Mutating a minibinder against a bacterial PIN domain protein

The target is a bacterial PIN domain-containing protein: MLRLVLDTNVVLDLFHWGNIDAVPIMAALEAGQIQCFADLRTLDELQRVLTYPQLKLTPEMISERYARYSSLIQVVPEGEAPPLPRCKDRDDQKFLELSARSKAHVLVSKDKALLKLKGRTTLEFQIVLPAVASKLIREKNL

The starting binder is: SKEVEFYIRELDRLIKRVKNKKLRKKYRKELKEAIKIYKEYSEAGLSENFAPAFPKYMAKYLKHQIRLVKKIIAQ

Structure prediction before any mutation:
């Protein structure tokens, strides 16, 4: 079973519907065909980002989106991550650490700083764009 | 899905009315990708074990695109 971590902007795509690649991801999550992992740090970031004025979300919408996402993911306990390359964007380091601790196959990201780390020999997971994750899901299920 | 196919036809019709050439190309490309993905799922058979929610989420995506294109036409 494919094991994923999604960066926060990809999580937002699951509820905004402006990105076609969110469709296979969300369908597979709802069907239990893939596993998605989060931890306290990534969930805290999501909750904060959902309050950003640019998103124009009511408190009810924020609560509903957070609850919906929380129901679809598995929470990983806090702990030490193995040695990892350092991401230039320090706010993104938590996604690398979560991906390693959860033994994810794939970290799905739109962030260029994370994508630059693709293929580092110390990573036991792939870092891919949403389009690549969507294709992996479609190829494994079709 | 009858709903998804209706939205595909509606979106295709609306994109033709977009005057800005760059935006028209963008939405046409995105519609082609959505059609490709929809055909993959349709040809594989949408089943309760495989992707029962796919038509629902595809419809949400297409409705969102329709709203965006309508706003562009209205400008």
């Amino acid at each position: 079973m494919l094991r994923l971590v999604l960066d926060t902007n990809v999580v937002l795509d699951l509820f905004h519907w402006g990105n076609i690649d969110a469709v296979p991801i969300m369908a597979a999550l709802e069907a239990g065909q893939i596993q998605c992992f989060a931890d306290l740090r990534t969930l805290d970031e999501l909750q904060r980002v959902l309050t950003y004025p640019q998103l124009k979300l009511t408190p009810e919408m924020i609560s509903e989106r957070y609850a919906r996402y929380s129901s679809l993911i598995q929470v990983v306990p806090e702990g030490e991550a193995p040695p990892l390359p350092r991401c230039k964007d320090r706010d993104d380091q938590k996604f690398l650490e979560l991906s390693a601790r959860s033994k994810a196959h794939v970290l799905v990201s739109k962030d260029k700083a994370l994508l630059k780390l693709k293929g580092r020999t110390t990573l036991e997971f792939q870092i891919v764009l949403p389009a690549v994750a969507s294709k992996l899901i479609r190829e494994k299920n079709l | 899905s009858k709903e998804v196919e209706f939205y595909i036809r509606e979106l295709d019709r609306l994109i033709k009315r977009v005057k800005n050439k760059k935006l028209r190309k963008k939405y046409r490309k995105e519609l082609k990708e959505a059609i490709k993905i929809y055909k993959e799922y349709s040809e594989a058979g949408l089943s309760e074990n495989f992707a029962p929610a796919f038509p629902k989420y595809m419809a949400k995506y297409l409705k969102h695109q329709i709203r965006l294109v309508k706003k562009i036409i209205a400008q």

All structures and binding outcomes here are computed predictions, not laboratory measurements.

Does Y41->N + Y61->I weaken the interaction? In the starting design, our first baseline, binder Y41 rests against target R138, while binder Y61 covers target G18, N19, I20 and V23. Yes, predicted binding is far weaker. The mutant cannot be placed on the target with confidence, so its contacts are unknown. Losing both aromatic rings probably removes too much packing surface, though their effects cannot be separated.

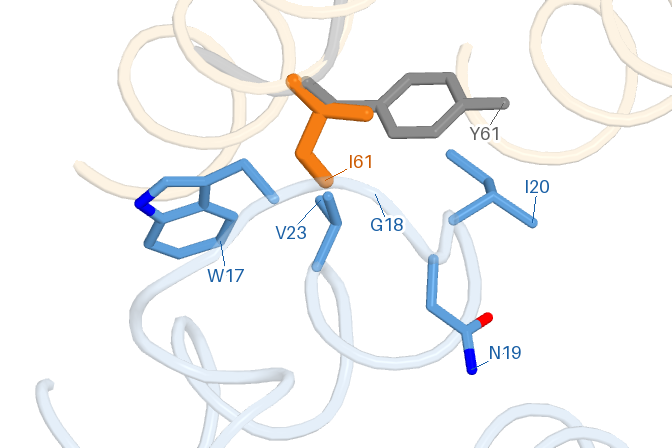
Y61->I, laid onto the earlier pose, near target W17, I20 and V23, with the old side chain gray, the new one orange and target residues blue. The close-ups each come from a single predicted structure, whose polar contacts are dashed; the discussion ignores those that don't recur across predictions.

Does A34->L push affinity up or down? A34, in the binder's second helix, sits against target I20. Down, and sharply, the prediction says. Leucine still touches I20, but binder M58 loses its contact there, and binder F50 trades target L142 for Q33. The larger side chain may prop apart surfaces that alanine lets close.

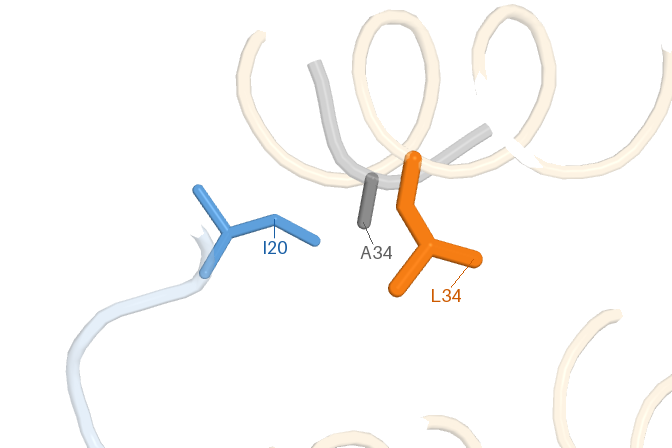
A34->L beside target I20.

Is A53->L + Y61->W predicted to bind more strongly? In the binder's third helix, A53 touches target A27 and E30, and Y61 lies over target G18, N19, I20 and V23. Yes, it appears to, and this mutant becomes the baseline. L53 also reaches target A31. W61 keeps I20 and V23, leans on target W17 and hydrogen-bonds to its backbone, which binder Q65 now bonds to as well. Fuller packing could explain the gain, but this mutant cannot say which mutation supplies it.

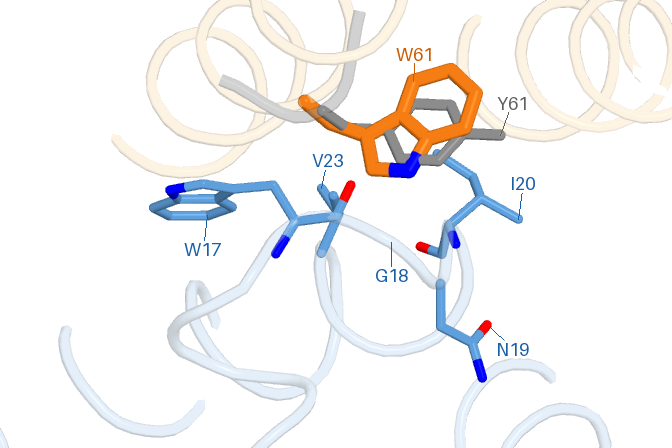
Y61->W among target W17, G18, N19, I20 and V23.

How is binding affected by F50->Y + Q65->K? In the baseline, binder F50 nestles against target A27, A28, A31 and Q33, and binder Q65 bonds to the backbone of target W17. Negatively, according to the prediction. Y50 lies against target N141 and L142 instead, with a backbone hydrogen bond to Q33, while K65 bonds to the backbone of target G18. Leaving the alanine patch is a plausible cost, though either mutation could be responsible.

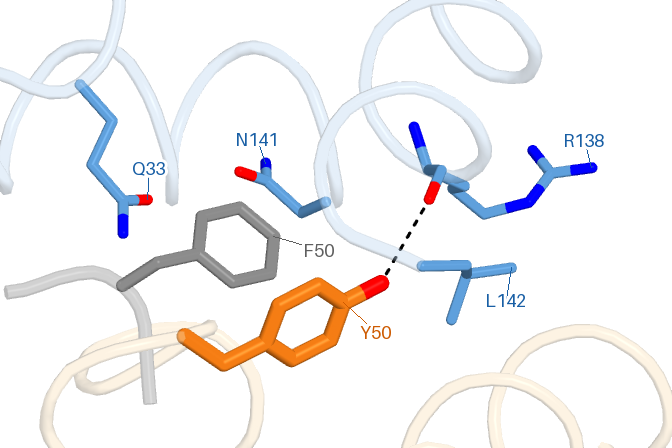
F50->Y near target Q33, N141 and L142, with the old binder laid onto the new pose.

Does A44->M + F50->Y weaken the interaction? Binder A44 touches target L142, and binder F50 covers the target's alanine patch. Yes, the modelled interaction weakens. M44 finds no partner beyond L142. Y50 again leaves the patch, touching target N141 and hydrogen-bonding to the backbone of target R138, a bond that binder Y41 loses. Suspicion falls on the recurring tyrosine, although neither pair isolates it.

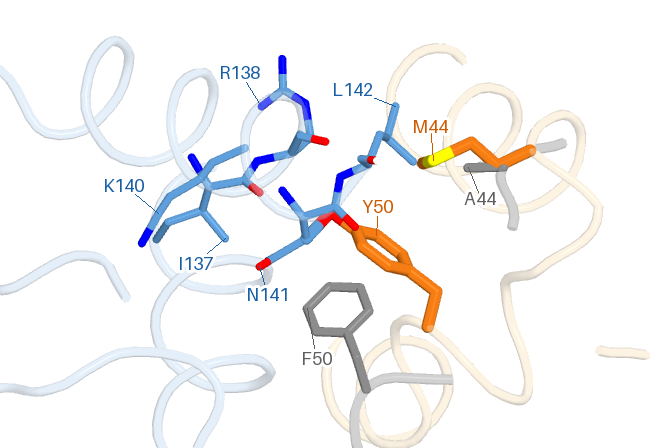
F50->Y + A44->M near target R138, N141 and L142, with the old binder laid onto the new pose.

Would you expect Y41->F to push affinity up or down? Y41, in the binder's second helix, contacts target P24 and R138 and hydrogen-bonds to the R138 backbone. Predicted affinity goes up, and F41 joins L53 and W61 in the baseline. Phenylalanine gives up the hydrogen bond, keeps P24 and R138, and adds target I137. Burying a hydroxyl means stripping water from it, so a plain ring may suit this largely nonpolar spot better.

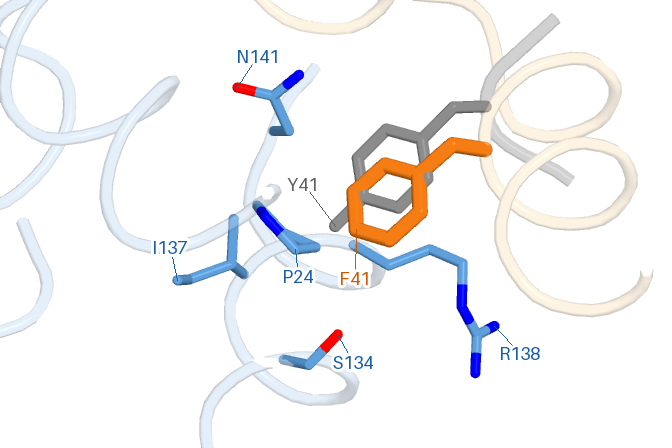
Y41->F beside target P24, I137 and R138.

Is E33->K predicted to bind more strongly? Binder E33 lies close to target D21, and both are negatively charged. No, it appears comparable, so the baseline keeps E33. K33 forms a salt bridge with D21 and touches target I20, while binder W61 loses its hydrogen bond to target W17. These changes may cancel, or water may screen the charges enough that reversing one matters little.

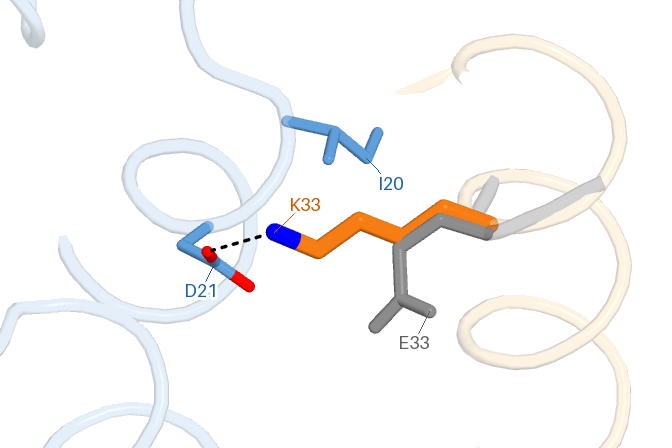
E33->K next to target I20 and D21.

What does I37->D do to binding? I37, in the binder's second helix, presses against target I20. Predicted binding suffers badly. Aspartate still touches I20, but the binder shifts, separating its A34, E40 and F41 from their packing with target I20, R138 and I137, respectively. A charged group is probably costly to bury against isoleucine.

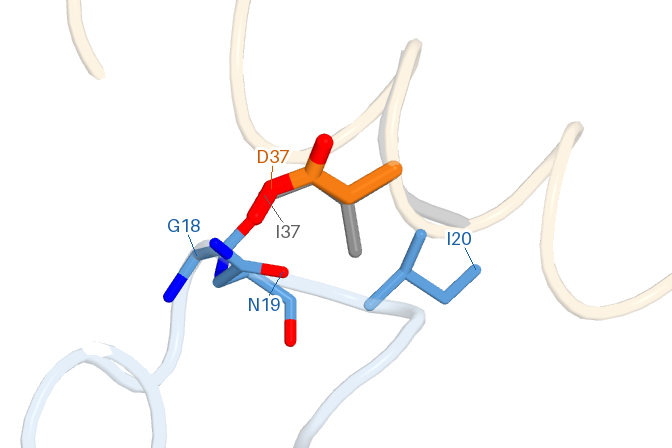
I37->D near target G18, N19 and I20, with the old binder laid onto the new pose.

Does F50->Y alone weaken the interaction? Binder F50 now sits on target A27, A28 and A31. Yes, the computed interaction is much weaker. Y50 keeps A27 and A28 but exchanges A31 for target Q33 and N141, and binder F41 comes away from target P24 and I137. Alanine side chains offer a hydroxyl no partner, which may explain why tyrosine keeps drifting toward polar neighbors.

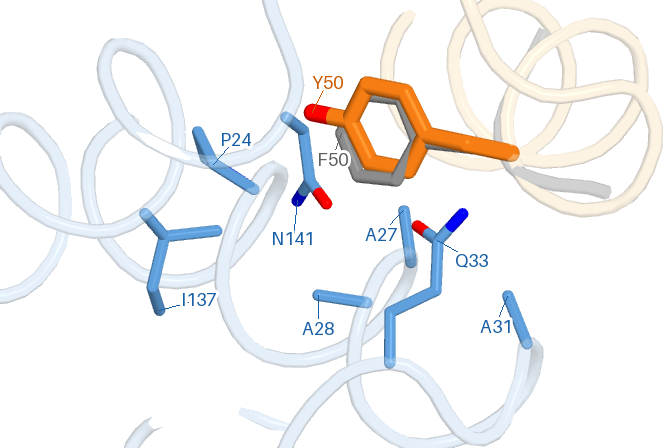
F50->Y among target A27, A28, A31, Q33 and N141.

Which way does I37->Y + F50->Y move affinity, up or down? Binder I37 meets target I20, and binder F50 meets the target's alanines. Far down, in the prediction. Y37 spreads across target I20, D21, P24 and S134 and hydrogen-bonds to D21. However, Y50 leaves the alanines for target L142 and a backbone bond to Q33, and binder A34 loses I20. The added contacts apparently cannot replace the original nonpolar fit.

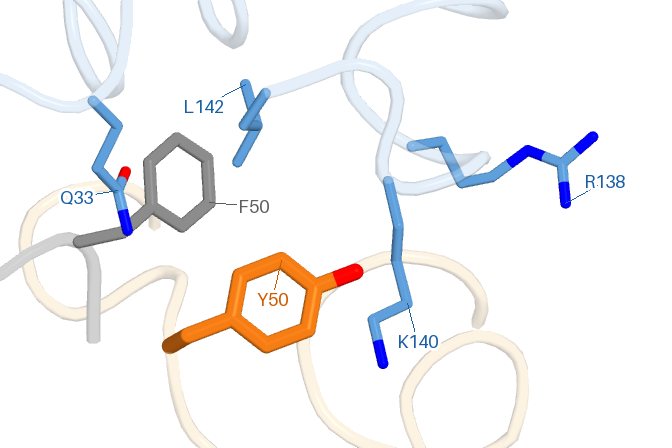
F50->Y near target Q33, R138 and L142, with the old binder laid onto the new pose.

Is I37->Y by itself predicted to bind more strongly? The binder's isoleucine leans on target I20. No, it appears to bind far more weakly. Y37 touches target I20 and P24 and hydrogen-bonds to D21 and S134, but binder A34, F41 and M58 lose target I20, I137 and V23, respectively. The bulky ring seems to make its contacts at its neighbors' expense.

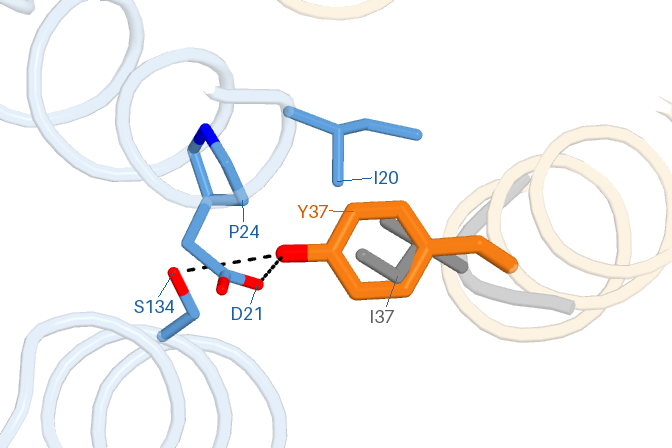
I37->Y beside target I20, D21, P24 and S134.

How is binding affected by I37->Y + K60->L? Binder I37 contacts target I20, and K60, in the binder's third helix, lies along target W17. Very negatively, as modelled. L60 stays on W17, while Y37 touches I20 and hydrogen-bonds to target D21 and R138. Once more binder A34 loses I20 and binder F41 loses target I137. The tyrosine is probably enough to explain this, and leucine does not rescue it.

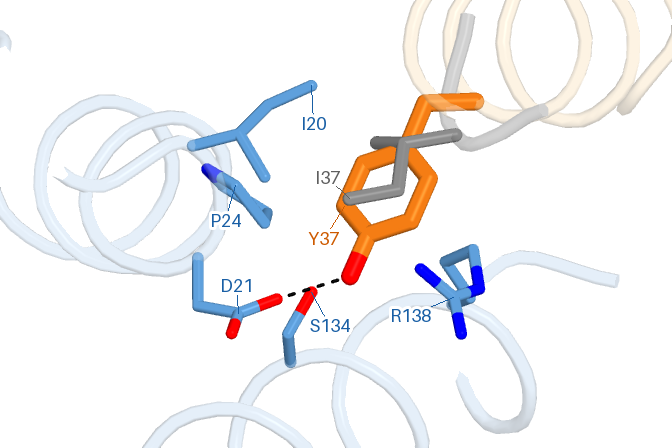
I37->Y beside target I20, D21 and R138.

Does W61->Y + H64->Q weaken the interaction? Both binder residues touch target W17, with W61 bonding to its backbone and H64 to that of target H16. No, the predicted interaction is essentially unaffected, and the baseline stands. Those hydrogen bonds disappear, as does the one from binder Q65, but Y61 covers target W17 through I20 plus V23, and Q64 stays against W17. Packing may matter more here than these particular bonds.

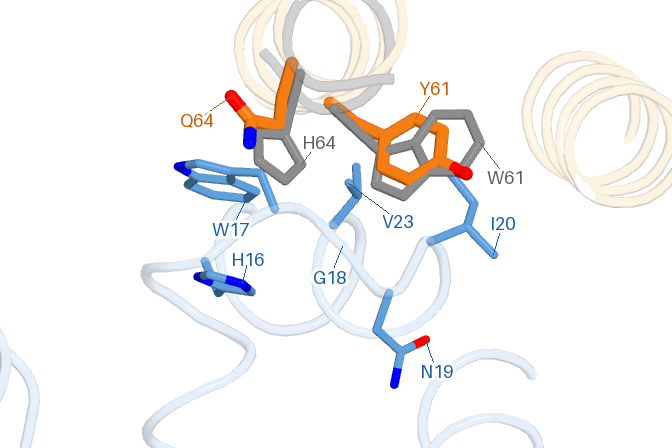
W61->Y + H64->Q near target H16, W17, I20 and V23.

Would you guess that L46->R + K60->L pushes affinity up or down? L46, in a binder loop, has no lasting contact with the target, while binder K60 touches target W17. Predicted affinity drops steeply. R46 reaches target L142 and L60 keeps W17, but binder N49 and F50 lose target A31, and binder F41 loses target I137. The arginine may unsettle the loop and the packing on either side, though it is not tested alone.

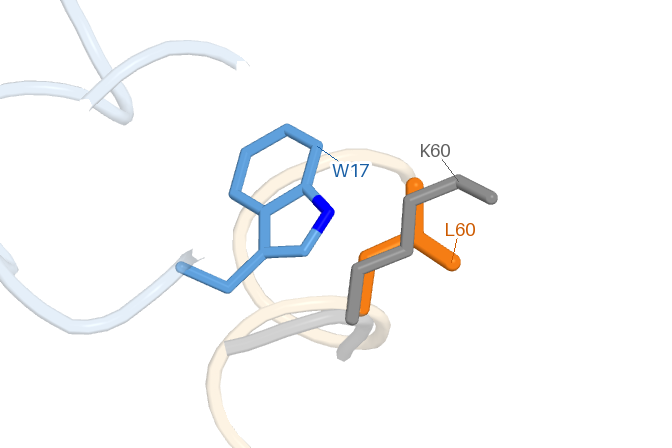
K60->L against target W17.

Is N49->K + K60->L predicted to bind more strongly? Binder loop residue N49 touches target A31, and binder K60 touches target W17. No, it appears comparable, and neither mutation is kept. Both new side chains retain those partners, while target L142 gains hydrogen bonds from binder S47 and contact with binder F50. Leucine at 60 therefore looks tolerable, which points to L46->R as the likelier cause of the previous drop.

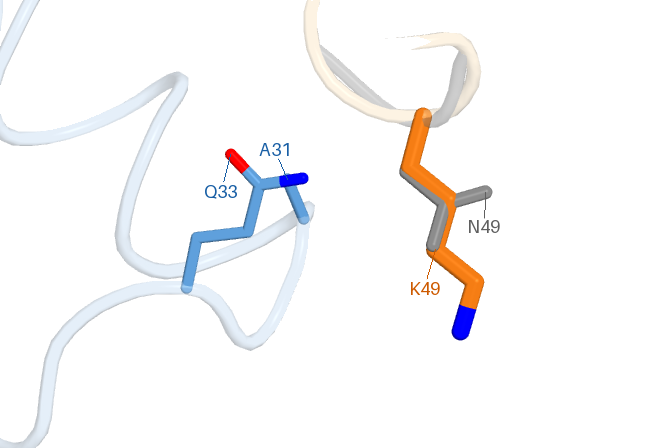
N49->K near target A31 and Q33.

How does binding respond to M58->L? M58, in the binder's third helix, spans target I20 and V23. Negatively, the prediction says. L58 touches only I20, and binder A34 loses its contact with that residue as binder E33 gains one. Shorter and branched, leucine probably cannot match methionine's flexible reach.

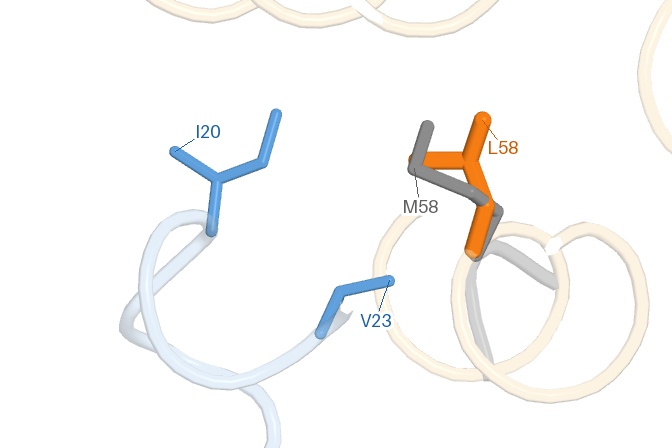
M58->L beside target I20 and V23.

Does W61->Y alone weaken the interaction? Binder W61 touches target W17, I20 and V23 and bonds to the W17 backbone. No, the modelled interaction is about the same, and the baseline keeps tryptophan. Y61 rests on target N19, I20 and V23, and neither it nor binder Q65 bonds to W17. Either ring seems to serve, hinting that A53->L drove the earlier joint gain, although that mutation is not tested alone.

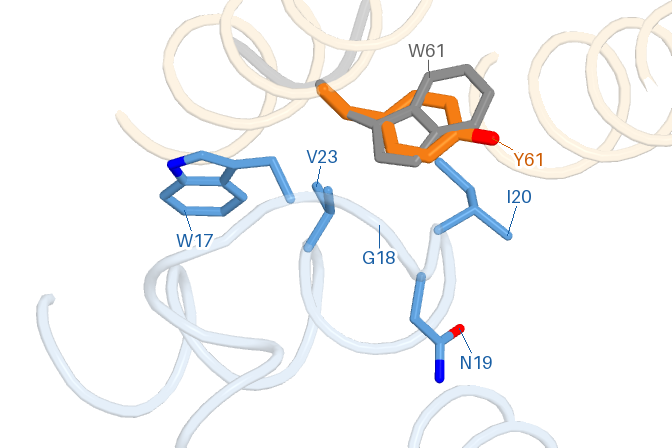
W61->Y among target W17, N19, I20 and V23.

Does E40->T send affinity up or down? E40, in the binder's second helix, lies against target R138 and forms a salt bridge with it. Down, by prediction. T40 still touches R138 and makes a backbone hydrogen bond to it, but the salt bridge is gone. A short, neutral side chain apparently cannot make up for the charge pairing.

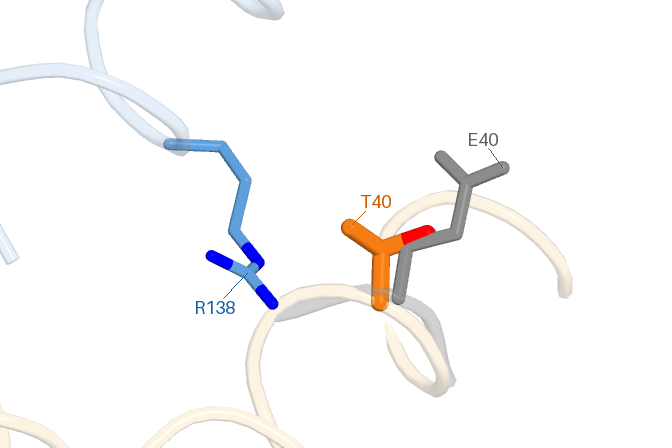
E40->T next to target R138.

Is F41->T predicted to bind more strongly? Binder F41 fits against target P24, I137 and R138. No, it appears to bind more weakly. T41 only grazes target R138 and L142, and farther away binder W61 loses its hold on target W17. Threonine is probably too small to fill the space that either aromatic ring occupies.

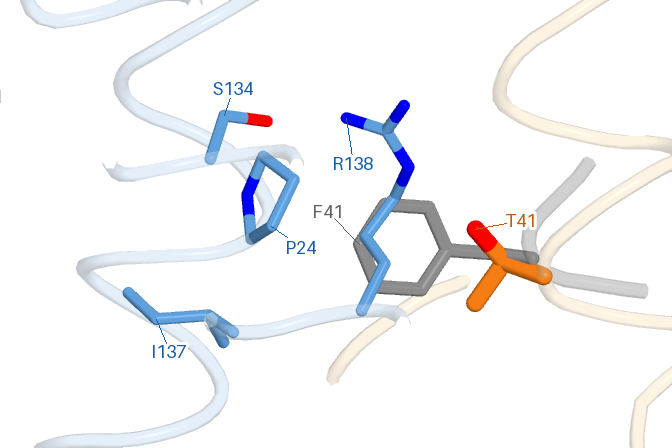
F41->T near target P24, I137 and R138.

The best design overall carries Y41->F + A53->L + Y61->W. Its interface is modelled with confidence, and it is predicted to bind far better than the starting design.

Its sequence is: SKEVEFYIRELDRLIKRVKNKKLRKKYRKELKEAIKIYKEFSEAGLSENFAPLFPKYMAKWLKHQIRLVKKIIAQ

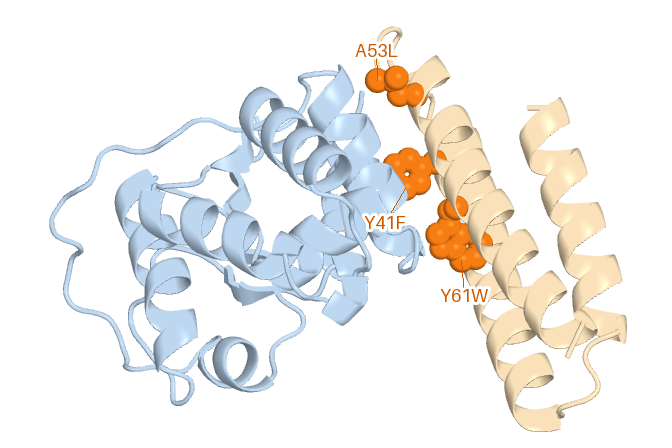
The final complex, with the target pale blue, the binder pale orange and the side chains that differ from the start as orange spheres.

The predictions favor a binder that lays closely fitted nonpolar side chains along the target's surface from I20 to A31. Around target I20 and V23, that means a small alanine at binder position 34, isoleucine at 37, flexible methionine at 58, and tryptophan or tyrosine at 61. Phenylalanine is preferred over tyrosine both at 41, facing target P24, I137 and R138, and at 50, facing the target's alanine patch. Leucine at 53 probably helps cover that patch, and glutamate at 40 supplies a useful charge opposite target R138. Binder F54, K56 and Y57 also sit in the interface, but no mutant tests them.

The predictions disfavor extra bulk at binder position 34, an acid or a large ring at 37, a small polar residue at 41, a hydroxyl on the ring at 50, leucine at 58 and probably arginine at 46. Positions 33, 49, 60 and 64 look more forgiving. On this target, a new hydrogen bond is not expected to pay for disturbing the nonpolar packing around it.